# A minibinder against a lectin-like protein from Hemicordylus capensis

The starting design was a 68-residue minibinder that lay against the 16 kDa beta-galactoside-binding lectin-like protein of Hemicordylus capensis with a strand, a loop and a helix. All structures and binding changes here were computed, not measured.

Target sequence: MQHRLTATGLNIHLENGFQLRGSILPDAKDFLVDLGKDPDNIGLRFHVHFASDDAMMNTVVCNSKQDGVWGEEAKTSLFPFQRGSRVKIIFSFHSSNLMVKVEEAPEMVRVRGTPARPKLIEGSFLKLDPLGVVATHYPSQWNLEVYFFNRMGLKAIQYFSVEGDFKIKGLKYIGSSLLV

Starting design: MSRYVASLTQERLSPRTVRFTRRLVEIETGEVHEREVIITANDPEVFARVVREERRALLRDLLRRLRR

A model of the two together, with the target as the first chain:
């Protein structure tokens, strides 16, 4: 089932965000999360593509949309998602970046390609190209952090949507996301 | 510091769309500050869960504002 959740009229301020918990469908093709001002002004589309016979490899694609026009895509093959699994995805909103943290990402253990950039630290993101990735190994789980440049200089997140092969099990706002 | 009368209302716009309206009315001026949050979801189970969480979050935020 293709799921869709949309929320408008939000007021998630800087340093705040929200958490999604959910299940990736067993036959998932893709799912995405959009965050921004409205459907024509998206600060981050976080788009997860699962490999298929004739399509792209397991890939996370990030982009922004300003006045209805998509910007330049940023991609990573670092892929913490698994069909049929449960996952927690945390979106944090900062002046320089939108951060996505993925917890319980066992597929990250043996990333082979070019090492991700040196560990990205939230406070120094101004020197990064649009996409930075940090992977951290814990004894029982992996965490992945993805940082995407705040291209539009958004001061608040007023809109988000979740679409595709991801069934939401929980939503939790982090901080004082509803202030005027 | 201004004093407010606050309300939160919930209106079902369709089977899978709800509008929350938060109002703050300044007691001294009568000025109304109104904001709407609209939640839409196509899966009824997801809709029920997210609406419950949104209502809880909006109420928590209102209570914080009233204690200031």
């Amino acid at each position: 089932m293709q799921h869709r959740l949309t929320a408008t009229g939000l007021n998630i301020h800087l340093e705040n965000g929200f958490q999604l918990r959910g299940s990736i469908l067993p036959d998932a093709k893709d799912f995405l999360v959009d965050l921004g001002k409205d459907p024509d002004n998206i600060g981050l589309r976080f788009h997860v593509h699962f490999a298929s016979d004739d399509a792209m490899m397991n890939t996370v694609v990030c982009n922004s949309k300003q006045d209805g026009v998509w910007g330049e895509e940023a991609k990573t093959s670092l892929f913490p998602f698994q069909r049929g699994s449960r996952v927690k995805i945390i979106f944090s909103f900062h002046s320089s970046n939108l951060m996505v943290k993925v917890e319980e990402a066992p597929e990250m253990v043996r990333v082979r390609g070019t090492p991700a950039r040196p560990k990205l630290i939230e406070g120094s993101f101004l020197k990064l190209d649009p996409l930075g990735v940090v992977a951290t190994h814990y004894p029982s789980q992996w965490n992945l952090e993805v940082y995407f440049f705040n291209r539009m200089g958004l001061k608040a997140i007023q809109y988000f949507s979740v679409e595709g092969d991801f069934k939401i099990k929980g939503l939790k706002y982090i901080g004082s996301s509803l202030l005027v | 510091m201004s004093r407010y009368v606050a309300s939160l209302t919930q209106e079902r716009l369709s089977p899978r769309t709800v509008r929350f309206t938060r109002r703050l009315v300044e007691i001294e001026t009568g000025e109304v500050h109104e904001r709407e949050v609209i939640i839409t979801a196509n899966d009824p189970e997801v809709f029920a869960r997210v609406v419950r969480e949104e209502r809880r979050a909006l109420l928590r935020d209102l209570l914080r504002r009233l204690r200031r």

The binder's third strand and the following loop paired with the target's N-terminal strand, making backbone hydrogen bonds from I38, T40 and N42 to the target's T8, T6 and R4. The binder's helix ran along the target's C-terminal stretch, from K167 past Y173 to L179. Each new design was made from the best so far, the working design, and compared with it.

## N42→L and E54→D

The binder's N42 hydrogen-bonded to the backbone of the target's Q2 and R4, while E54 packed against and hydrogen-bonded to the target's Y173. With both replaced, predicted affinity fell steeply, and no reliable pose emerged. Leucine has no side-chain hydrogen bonds to offer, and aspartate has less reach than glutamate; either could have been responsible.

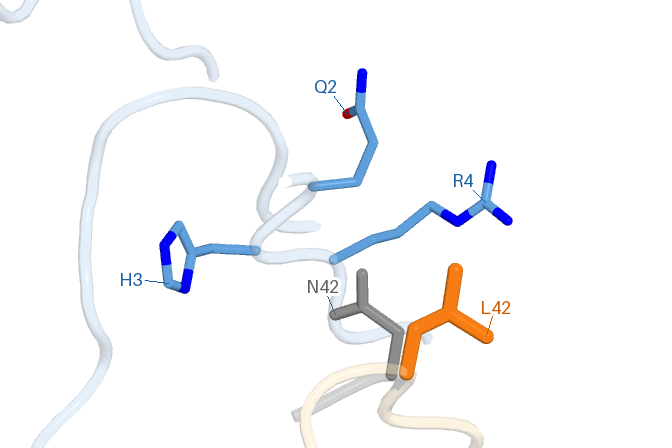
N42→L beside the target's Q2, H3 and R4, with the old side chain gray, the new one orange and target residues blue. Throughout, dashed lines are the polar contacts of just the one model drawn; the description keeps to bonds found in a majority of the models.

## R35→T

R35, on the pairing strand, rested against the target's N11 and V180. On this prediction, threonine would leave binding about the same. It made no lasting contact with the target, so the arginine's contacts probably counted for little.

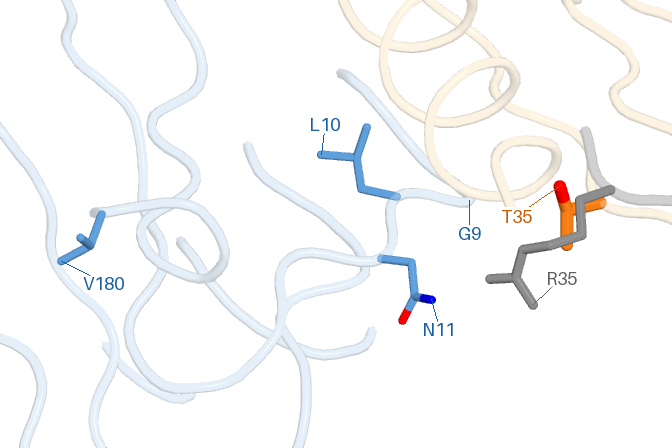
R35→T with the target's G9, L10, N11 and V180.

## R49→Q and E54→M

R49 lay against the target's K169, positive charge beside positive charge, and E54 held the target's Y173. All told, this variant was expected to bind much as before. Q49 packed on the target's G170 and hydrogen-bonded to its L171 backbone, while M54 met its L10. Relief of repulsion may have offset the loss of position 54's bond to the tyrosine. The working design stayed unchanged.

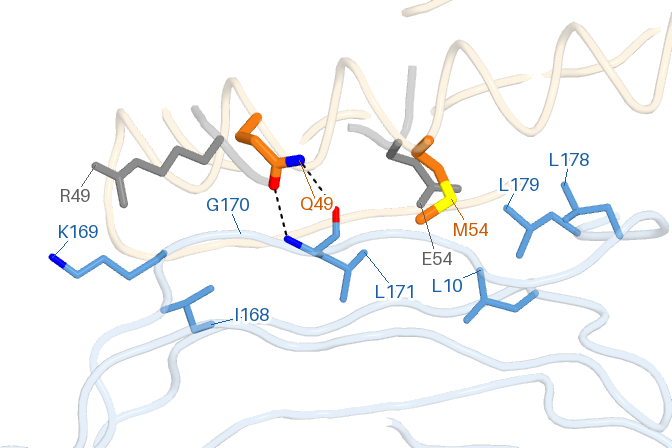
R49→Q and E54→M among target residues including L10, K169, G170 and L171.

## R22→I, E36→D, D43→E and E54→K

R22 grazed the target's L178 and V180, and E36 its T8 and G9. D43 packed on the target's M1 and H3, hydrogen-bonding to the histidine, and E54 engaged its Y173. Modelled affinity declined sharply, with no dependable pose. Lengthening residue 43 or reversing the charge at 54 might have done it, but the replacements could not be separated.

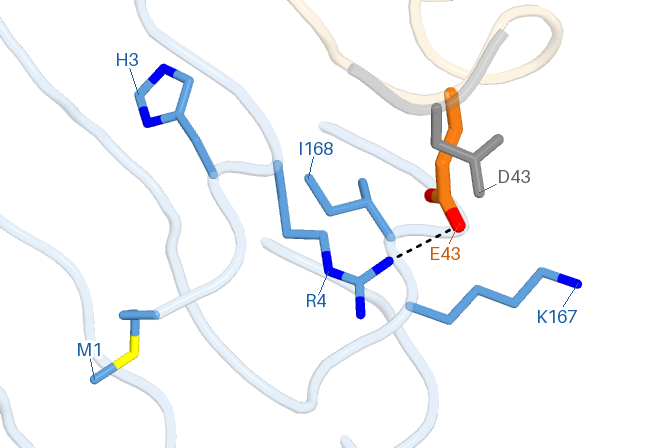
D43→E with the target's M1, H3, R4, K167 and I168.

## D61→L

D61, late in the helix, only brushed the target's L178 and L179. By this prediction, leucine would make little difference to binding. L61 packed on the target's L178, a reasonable hydrophobic match, but the binder's I39 lost contact with the target's A7. The changes may have cancelled, and the replacement was not kept.

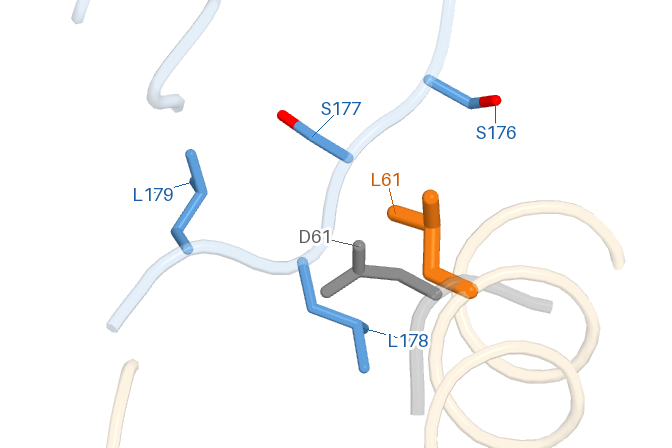
D61→L beside the target's S176, S177, L178 and L179.

## I38→T and A41→S

I38 paired through its backbone with the target's T8, and A41 packed on the target's L5. Taken together, the replacements were predicted to weaken binding greatly, and the binder could not be placed with confidence. Both made the pairing strand more polar, though threonine should keep the same backbone bonding. The contacts did not reveal a cause.

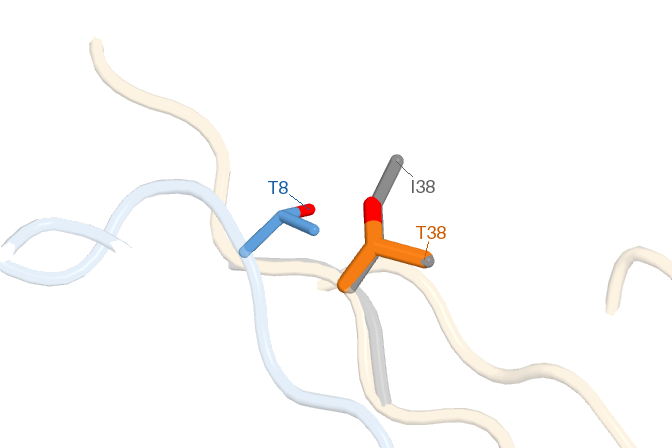
I38→T opposite the target's T8.

## E36→L and A41→F

E36 was in marginal contact with the target's T8 and G9, while A41 sat against its L5. Computed affinity dropped far below that of the working design, and no trustworthy pose was found. A phenyl ring might have crowded the paired strands where a methyl group had fitted, although the leucine could also have contributed.

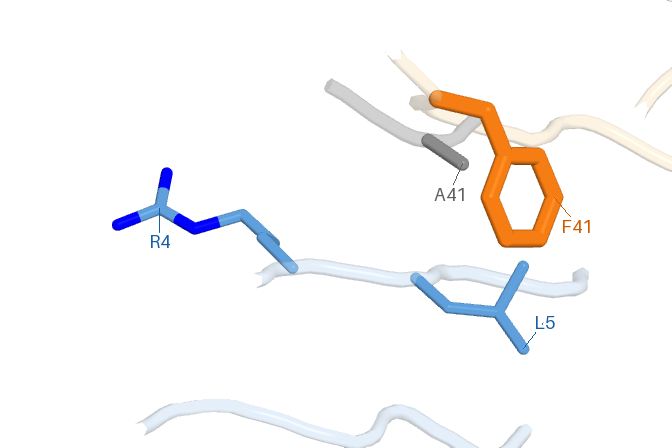
A41→F laid onto the earlier design's pose, beside the target's R4 and L5.

## A57→G

The methyl group of A57 packed on the target's Y173. On this prediction, glycine would make binding weaker. G57 had no persistent target contact. The likely costs were the missing packing against the ring and glycine's tendency to loosen a helix.

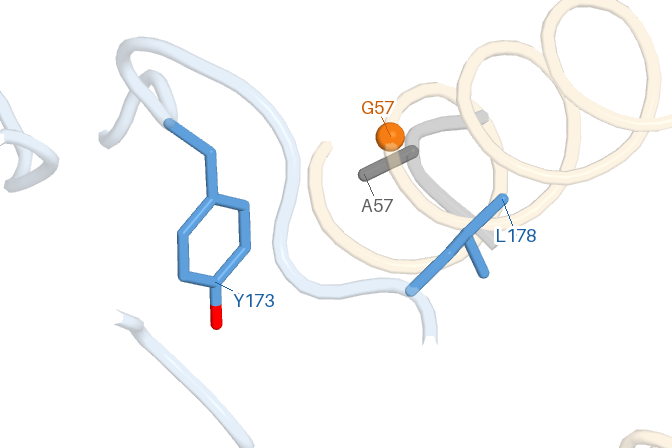
A57→G with the target's Y173 and L178.

## D61→W

D61 sat at the fringe of the target's L178 and L179. All told, the tryptophan variant was predicted to bind more weakly. W61 reached the target's V180, and the binder's I39 left the target's A7. Leucine had lost that same contact without penalty, so the indole's bulk was the more plausible difficulty.

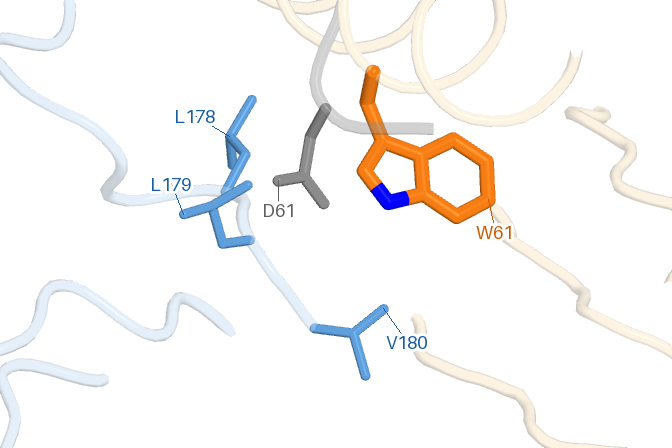
D61→W near the target's L178, L179 and V180.

## R35→L and A57→F

R35 touched the target's N11 and V180, and A57 its Y173. Predicted affinity showed a large decline, and the pose became uncertain. Since position 35 had tolerated threonine, suspicion fell on a phenylalanine too large for the space beside the tyrosine, though it was not tested alone.

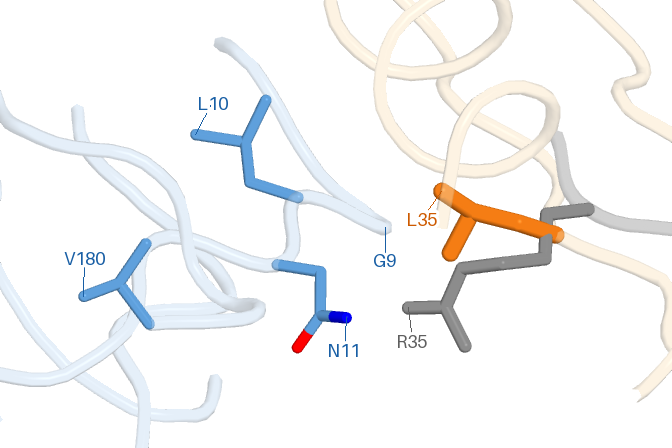
R35→L with the target's G9, L10, N11 and V180.

## E53→W

E53, midway along the helix, scarcely reached the target's L171. According to the prediction, tryptophan would make binding much weaker. No convincing pose remained, perhaps because the rigid ring system kept the helix from settling against the target's strand.

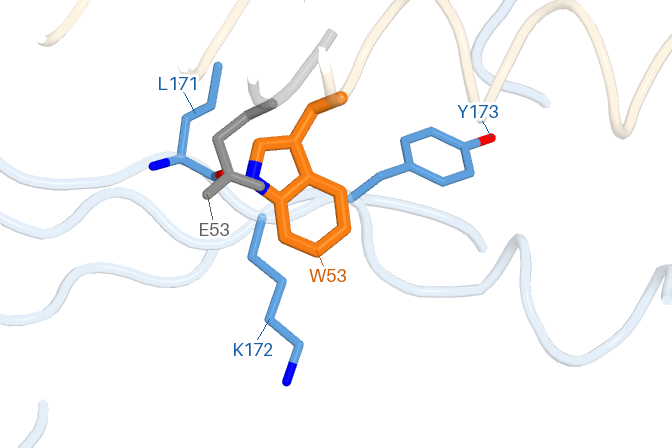
E53→W near the target's L171, K172 and Y173.

## E53→A

The same glutamate, with its glancing contact to the target's L171, was cut back to alanine. On balance, this variant was predicted to bind more strongly, and it became the working design. A53 packed on that leucine. Given the tryptophan result, the site seemed to suit a small nonpolar group, and alanine is also a good helix former.

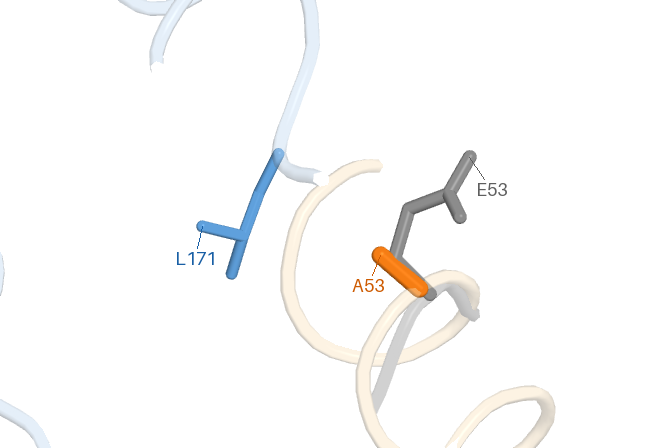
E53→A beside the target's L171.

## E54→T and L62→I

E54 packed on and hydrogen-bonded to the target's Y173, whereas L62 had no regular partner on the target. Modelled affinity improved over the working design, and both replacements were carried forward. T54 kept both interactions with the tyrosine, I62 just reached the target's L179, and the binder's V50 gained packing on the target's L171. A compact, uncharged hydrogen-bonding residue may have let the helix sit more snugly, but the credit belonged to the pair.

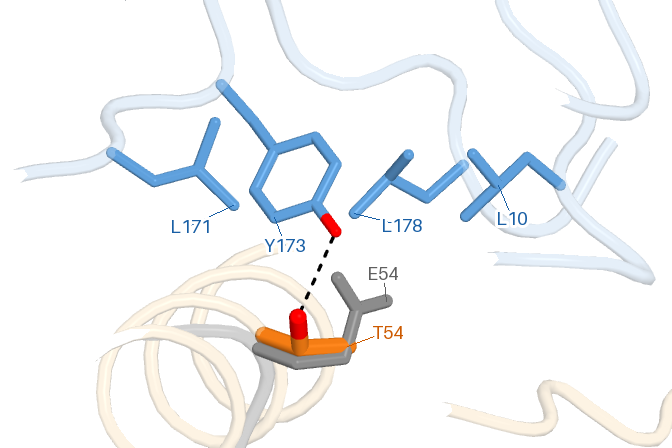
E54→T with the target's L10, L171, Y173 and L178.

## V46→W

V46, near the start of the helix, packed on the target's I168. On this prediction, tryptophan would weaken binding considerably. W46 spread across the target's H3, R4, L5, V162, F166, K167 and I168, while the binder's R22 and D61 both lost the target's L179. The ring may have wedged between the target's strands and shifted the rest of the binder, so that broader local contact brought no benefit.

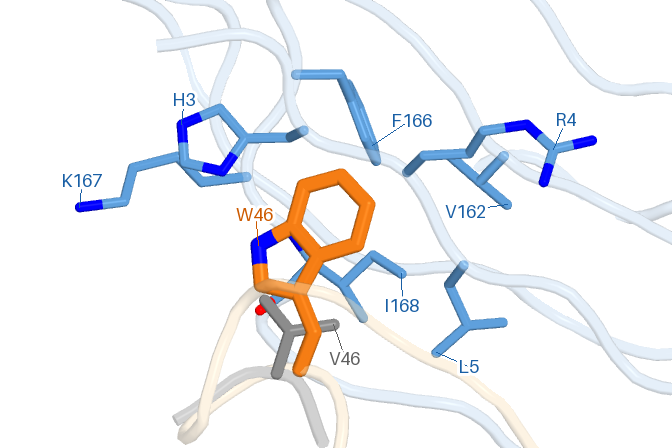
V46→W among the target's H3, R4, L5, V162, F166, K167 and I168.

## A41→S, F47→L, R49→I and D61→S

A41 packed on the target's L5, F47 had no stable target contact, and D61 now rested on the target's L179. R49 hydrogen-bonded to the backbone of the target's I168 but lay close to its positive K167 and K169. All told, this variant was expected to bind more strongly, and it became the working design.

S41 kept the leucine contact and added a hydrogen bond to the target's R4 backbone. I49 packed along the target's I168, K169 and G170, and the binder's D43 gained a salt bridge to the target's K167. L47 stayed clear of the target, and S61 only skimmed it. Exchanging a repelling charge for nonpolar packing plausibly helped, as did the new polar bonds, but no replacement was isolated. Serine's presence here also suggested that I38→T had been the trouble in their earlier pairing.

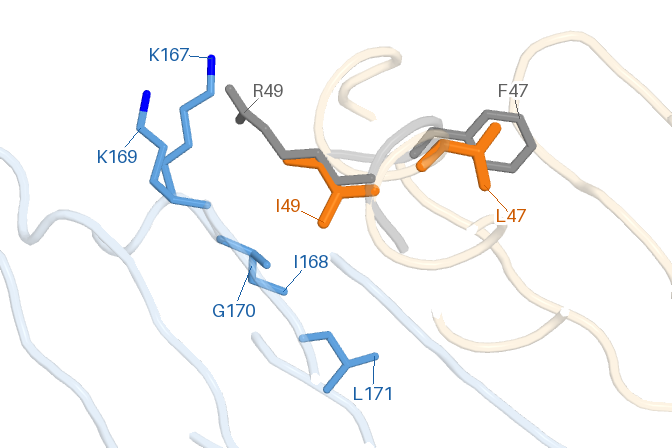
R49→I and F47→L with the target's strand from K167 to L171.

## E45→D

E45 formed a salt bridge with the target's K167. Computed affinity was essentially unchanged with aspartate. D45 kept the bridge, although the binder's V46 lost its packing on that lysine. Either acid apparently had enough reach, and the working design retained glutamate.

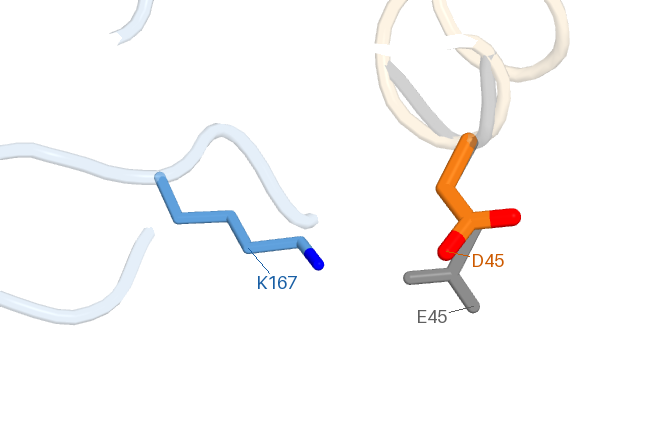
E45→D beside the target's K167.

## R35→W, V37→N, I38→K and V46→Y

R35 and V37 lightly touched the target around G9 and L10, I38 paired with its T8, and V46 packed on its L5, K167 and I168. By this prediction, the replacements would make binding far weaker. W35 met the target's V180, N37 bonded to its G9 backbone, and K38 kept the strand pairing. Y46 reached the target's H3 and F166 backbone, but the binder's D43 and E45 both lost their salt bridges to K167. As with tryptophan, a large ring at 46 may have disturbed the fit, though the other replacements could share the blame.

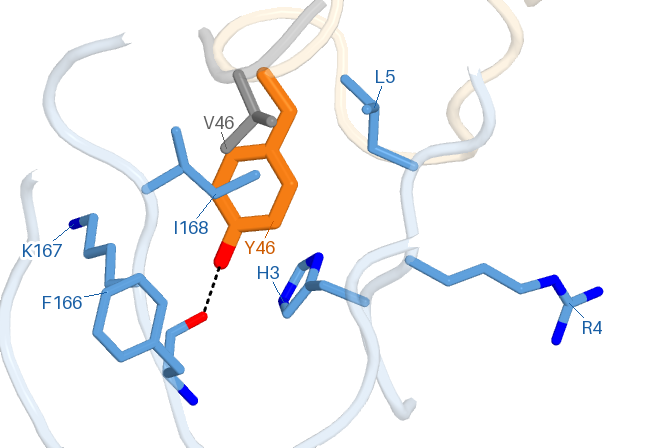
V46→Y among the target's H3, R4, L5, F166, K167 and I168.

## The final design

The best design carried A41→S, F47→L, R49→I, E53→A, E54→T, D61→S and L62→I. It was predicted to bind far more strongly than the start, with a confidently modelled interface.

Final design: MSRYVASLTQERLSPRTVRFTRRLVEIETGEVHEREVIITSNDPEVLAIVVRATRRALLRSILRRLRR

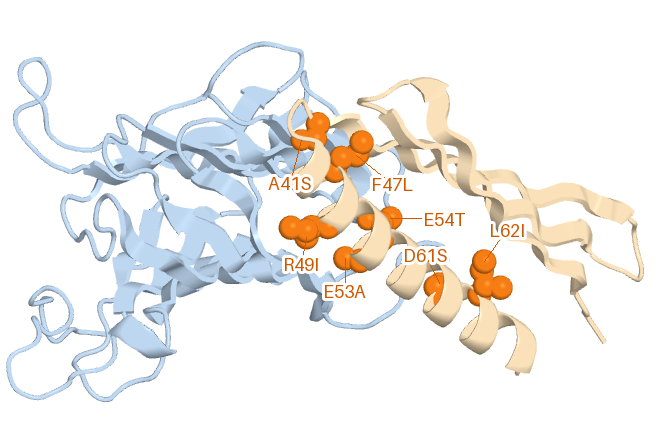
The whole final complex, with the target pale blue, the binder pale orange and side chains that differ from the start as orange spheres.

## What this target wants from a binder

The predictions favored a strand paired with the target's R4 to T8 through binder positions 38, 40 and 42. The best design had isoleucines at 38 and 39, a small serine at 41 beside the target's L5, and N42 and D43 hydrogen-bonding to the target's N-terminal residues. Acids at 43 and 45 complemented the target's K167, with either length tolerated at 45.

Along the helix, they favored modest nonpolar side chains: V46, I49 and V50 over the target's L5 and its I168 to L171 stretch, A53 against its L171, and A57 against its Y173. Threonine at 54 kept a hydrogen bond to that tyrosine, while L58 and R64 met the target's L179 and S176. Positions 35 and 61 tolerated some variation.

The main thing to avoid was aromatic bulk. Tryptophan alone at 46, 53 or 61 weakened predicted binding, and designs containing phenylalanine at 41 or 57 fared badly. Glycine at 57 was also disfavored, and positive charge at 49, beside the target's lysines, was probably best left out.